# Mutating a minibinder against the putative N-acetyltransferase YafP

The target is the putative N-acetyltransferase YafP from Rhodobacterales.

Target sequence: MTPPTIRKGKPGDGPAAYALFYQAVHKGAAAFYEPKERAAWAPPCPAPDWEARLLSGHCIIGEDDSADMIGFMTLGKDGYLDFAYVAPAWMGKGVATAIYDEIERIARRENMAILSTEASYLAQRFLTRNGWQTDARQNVIRSSTTITNFRMSKALP

Starting binder: MDEEEYEPGDLPADYEDDDEVDVFMPDGTIVVLEAKDFKKRPELRRYRFRLRRYRRFRLRRRR

All structures and binding effects described here are computed predictions, not measurements.

## Round 1: L33W and R63Y

With L33W and R63Y in the binder, predicted affinity decreases sharply. Binder L33 originally rests against target I141, while binder R63 has no stable partner. The variant cannot be placed reliably, so its contacts offer no explanation. The starting design remains the current lead.

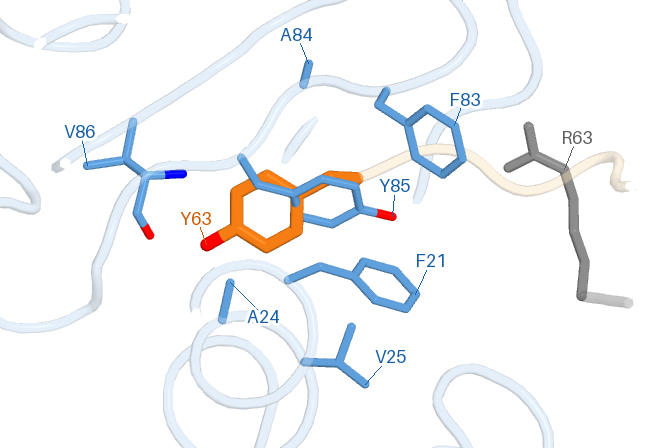
R63Y overlaid on the earlier pose, with the old side chain gray, the new one orange, and target residues, including F21, F83 and Y85, blue. Only one of the repeated predictions is pictured each time, with dashes for its possible hydrogen bonds; the description keeps to bonds found in a majority of the models.

## Round 2: E20P and D22P

E20P and D22P are predicted to impair binding severely. The original acids, on the binder's second strand, form salt bridges with target R142 and R151, respectively. Proline lacks both their charge and a backbone NH, which may explain why no reliable binding arrangement emerges.

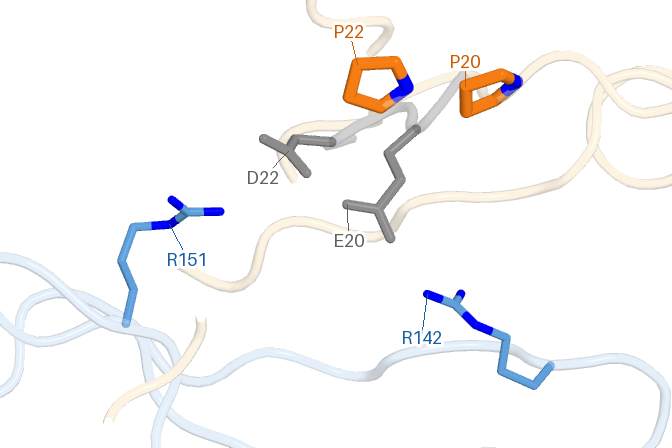
E20P and D22P overlaid on the earlier pose, beside target R142 and R151.

## Round 3: E20D and R63E

Predicted affinity increases with E20D and R63E, and this variant becomes the current lead. The binder shifts, and its shorter D20 keeps the salt bridge to target R142 without sitting close to the negative target E118. Reduced repulsion is a plausible cause, although R63E may contribute despite having no lasting contact.

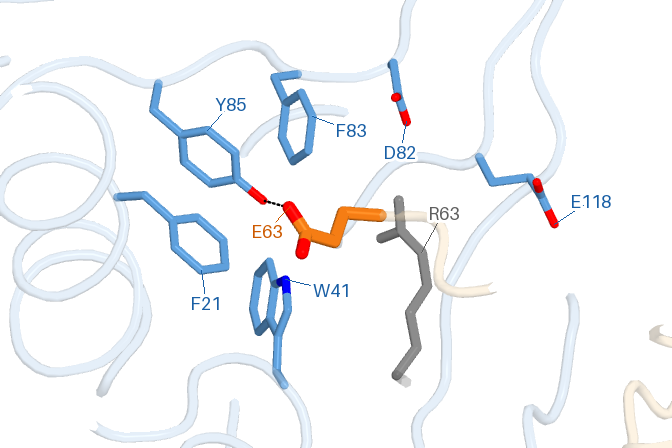
R63E near target W41, D82 and E118, with the old binder overlaid on the new pose.

## Round 4: V32L and L59I

V32L and L59I make the design less likely to bind, by the model. Binder L32 preserves valine's packing against target Q138 and V140 and its backbone hydrogen bonds, while I59 only grazes the target. However, the binder moves and its R52 loses a salt bridge to target E118, perhaps outweighing new packing elsewhere.

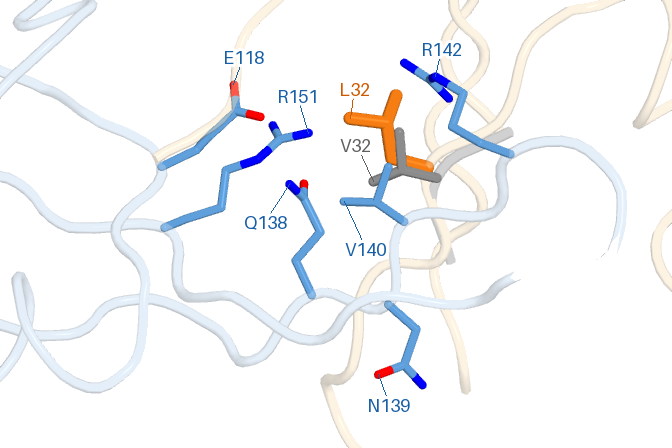
V32L among target Q138, N139 and V140.

## Round 5: I30M and R62P

A large decrease in predicted affinity follows I30M and R62P. Binder M30 retains isoleucine's contacts along target A136 to N139 and also reaches target R151. Binder position 62 has no stable partner before or after. The pose changes, but these contacts do not explain the loss.

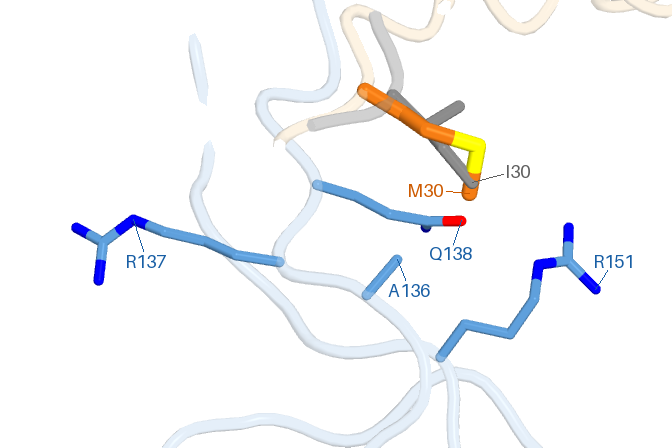
I30M beside target A136, R137, Q138 and R151.

## Round 6: R62E and E63K

R62E and E63K leave predicted affinity essentially unchanged, so neither mutation is kept. Both tail positions start unengaged. Afterward, binder E62 brushes target P43, and binder R56 gains a salt bridge to target D78. An extra salt bridge thus need not mean a better prediction.

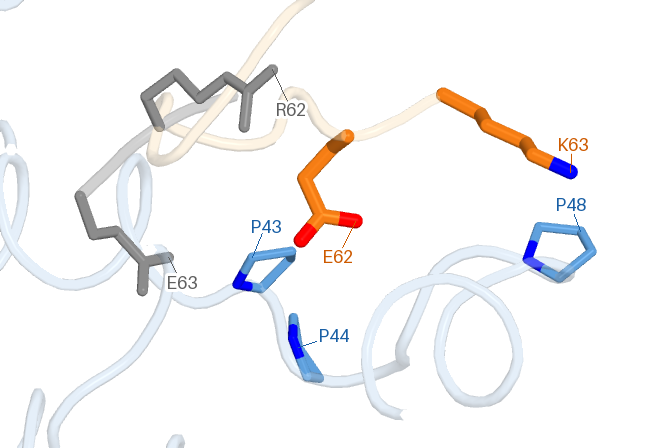
R62E and E63K near target P43, P44 and P48, with the old binder overlaid on the new pose.

## Round 7: V31I and E63F

V31I and E63F are predicted to improve binding, and both join the current lead. Binder I31 lies against target I141, as valine did. Unlike the unengaged glutamate, F63 nestles against target W41, V140 and I147, and its backbone hydrogen-bonds to target R142. In the shifted pose, binder R62 also bonds to the backbone of target E118. Burying an aromatic ring in this hydrophobic patch probably anchors the tail, though neither mutation is tested alone.

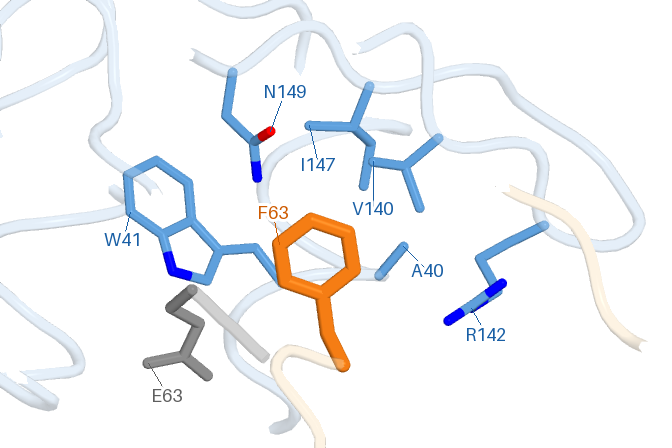
E63F among target W41, V140 and I147, with the old binder overlaid on the new pose.

## Round 8: E3I and D20N

With E3I and D20N, the model finds binding far less likely. Binder position 3 gives up only a glancing contact, but neutral N20 replaces the salt bridge to target R142 with a hydrogen bond. The lost charge attraction may matter, as may binder R62 losing its bond to the target E118 backbone.

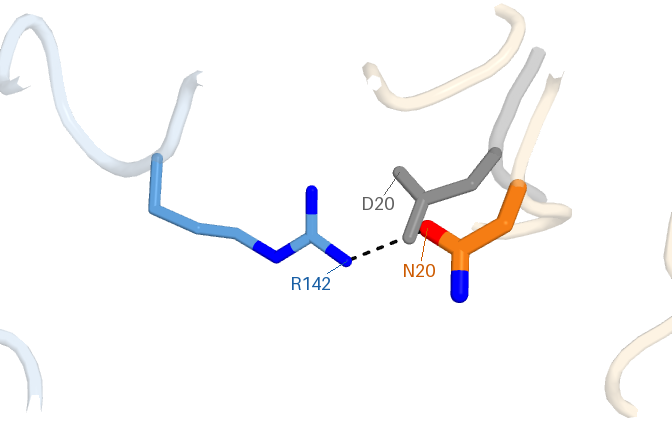
D20N beside target R142.

## Round 9: V32N and F63R

Predicted affinity decreases steeply with V32N and F63R. Binder N32 keeps valine's contacts and adds hydrogen bonds to target R142, but R63 abandons the hydrophobic patch. Binder R52 and R62 also lose bonds to target E118. The new polar contacts apparently cannot compensate.

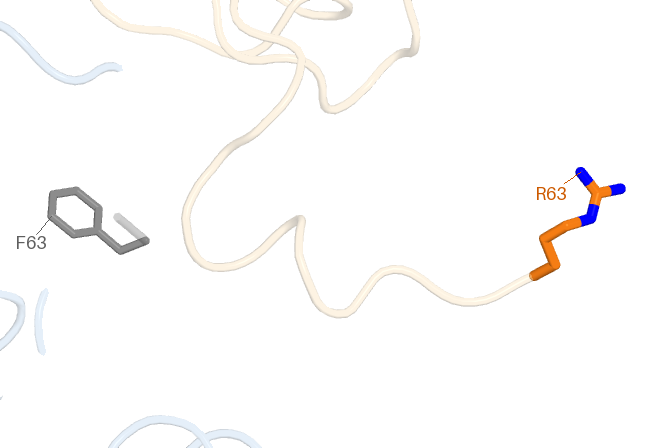
F63R, with the old binder overlaid on the new pose and no target residue close enough to draw.

## Round 10: R52I and R60I

R52I and R60I are predicted to impair binding. Binder R52 pairs with target E118 and hydrogen-bonds to target Q138, while binder R60 pairs with target D78 and leans on target Y80 and D82. Neither isoleucine holds a contact, suggesting that these acidic sites favor long, positive side chains.

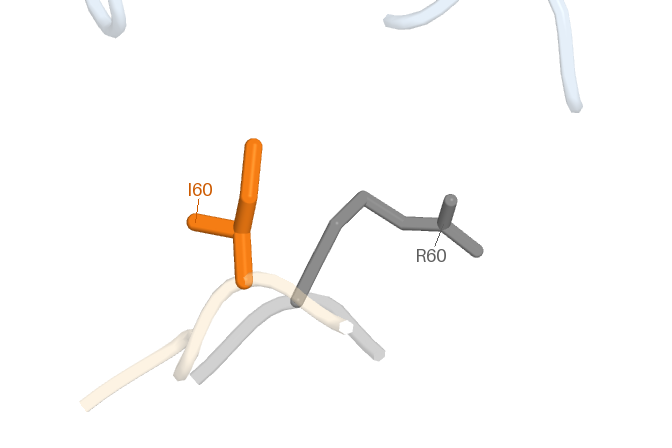
R60I, with the old binder overlaid on the new pose and no target residue within drawing range.

## Round 11: D20E and F63R

D20E and F63R make binding much less likely, by the model. Binder E20 still pairs with target R142, whereas R63 loses all of phenylalanine's contacts. The missing aromatic anchor is the likelier cause, although the longer acid may also play a part.

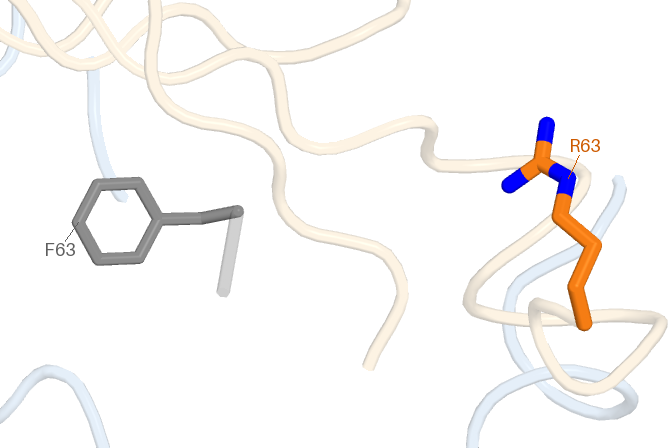
F63R, with the old binder overlaid on the new pose and no target residue near enough to show.

## Round 12: L33D and R61W

Predicted affinity decreases greatly with L33D and R61W. Binder position 33 stays marginal, now with a charge near hydrophobic target I141. Binder W61 trades a backbone bond to target R53 for one to Y85 and packs against target W41, R142 and I147. It may compete with binder F63, which loses contact with target V140.

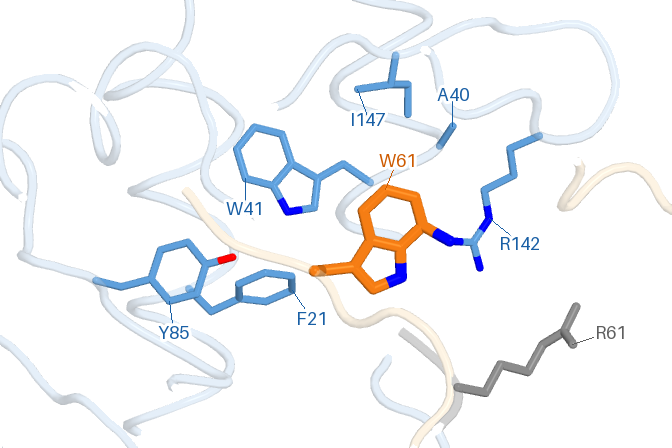
R61W among target W41, R142 and I147, with the old binder overlaid on the new pose.

## Round 13: V32L and E34D

The conservative mutations V32L and E34D are predicted to impair binding. Binder L32 keeps valine's contacts, and either acid at position 34 only skims target R142, so the contacts give no clear cause. Both V32L variants fare worse, possibly because β-branched valine better suits a strand.

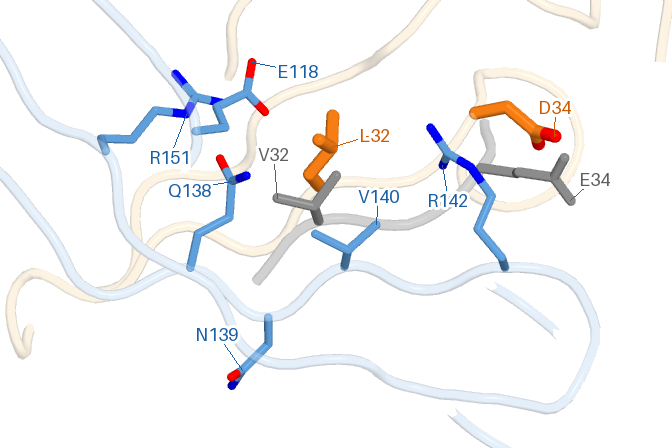
V32L and E34D with target Q138, V140 and R142.

## Round 14: D20K and R62M

D20K and R62M bring a large decrease in predicted affinity. Lysine cannot pair with positive target R142, and methionine loses arginine's bonds to target Y80, D82 and E118. Binder F63 also leaves its patch, hinting that the tail's contacts depend on one another.

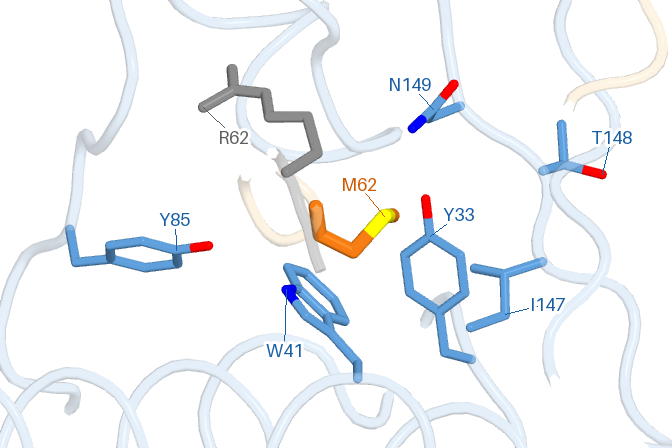
R62M near target W41, Y85 and I147, with the old binder overlaid on the new pose.

## Round 15: R52F and R62L

The model makes the R52F and R62L variant far less likely to bind. Both arginines' bonds to target E118 disappear, and F52 finds no partner. Binder L62 settles on target W41 and I147, while binder F63 loses target V140 and I147. Leucine may be displacing the ring.

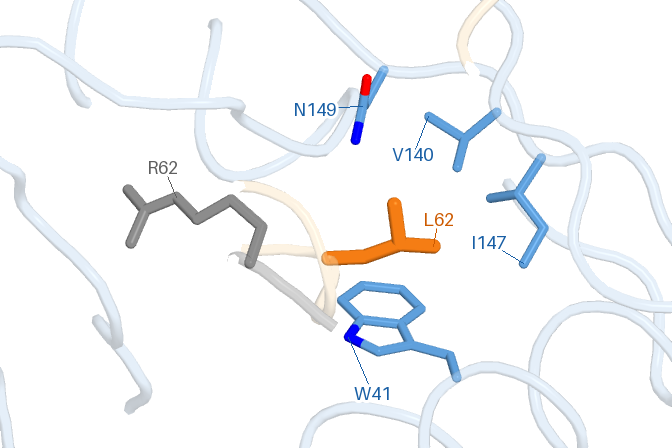
R62L beside target W41, V140 and I147, with the old binder overlaid on the new pose.

## Round 16: L33H and R41N

Predicted affinity decreases with L33H and R41N. Both original residues lightly touch target I141, and of their replacements only histidine does. The cost may be indirect, since binder R62 loses its bond to the target E118 backbone, although binder R61 gains a salt bridge to target D82.

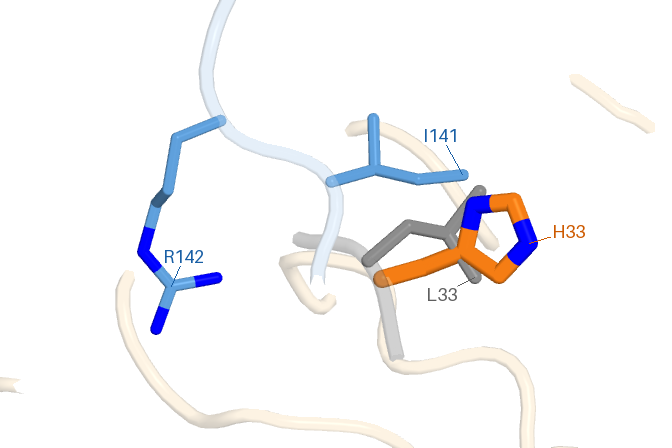
L33H beside target I141 and R142.

## Round 17: E7G and F63R

E7G and F63R are predicted to impair binding greatly. Binder position 7 has no lasting contact either way. Binder R63 bonds through its backbone to target Y80, but gives up the hydrophobic packing and approaches positive target R53. Every F63R variant suffers heavily, supporting the ring's inferred importance.

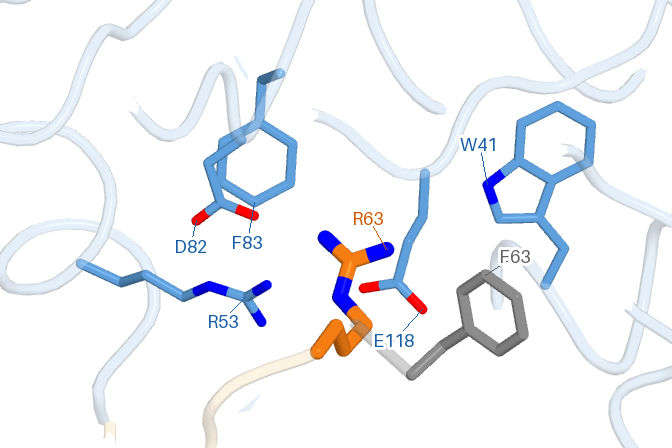
F63R near target W41, R53 and D82, with the old binder overlaid on the new pose.

## The final design: E20D, V31I and R63F

The best design comes from round 7, and its predicted affinity is far above that of the starting binder. Its interface is modelled with confidence.

Final binder: MDEEEYEPGDLPADYEDDDDVDVFMPDGTIIVLEAKDFKKRPELRRYRFRLRRYRRFRLRRRF

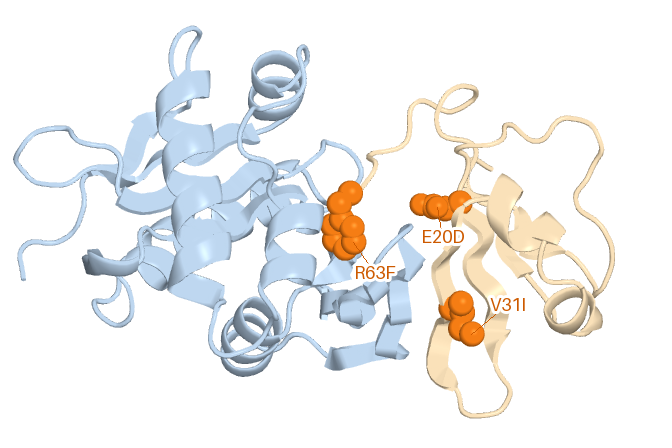
The final complex, with the target pale blue, the binder pale orange, and side chains that differ from the start as orange spheres.

## What the predictions favor against YafP

The predictions favor a binder strand whose backbone pairs with target R137, N139 and I141, carrying β-branched hydrophobic residues at binder positions 30 to 32. Variants with methionine at 30, or leucine or asparagine at 32, fare worse.

Around this strand, they favor complementary charges: binder aspartates at 20 and 22 for target R142 and R151, and binder arginines at 52, 60 and 62 for target E118, D78 and D82, respectively. At binder position 63, they favor phenylalanine against target W41, V140 and I147.

Because the mutations come in pairs, these individual preferences remain inferences. Together they argue against prolines in the binder's second strand, removing its paired charges, putting a charge in place of F63, or adding hydrophobic tail residues that compete for the same patch.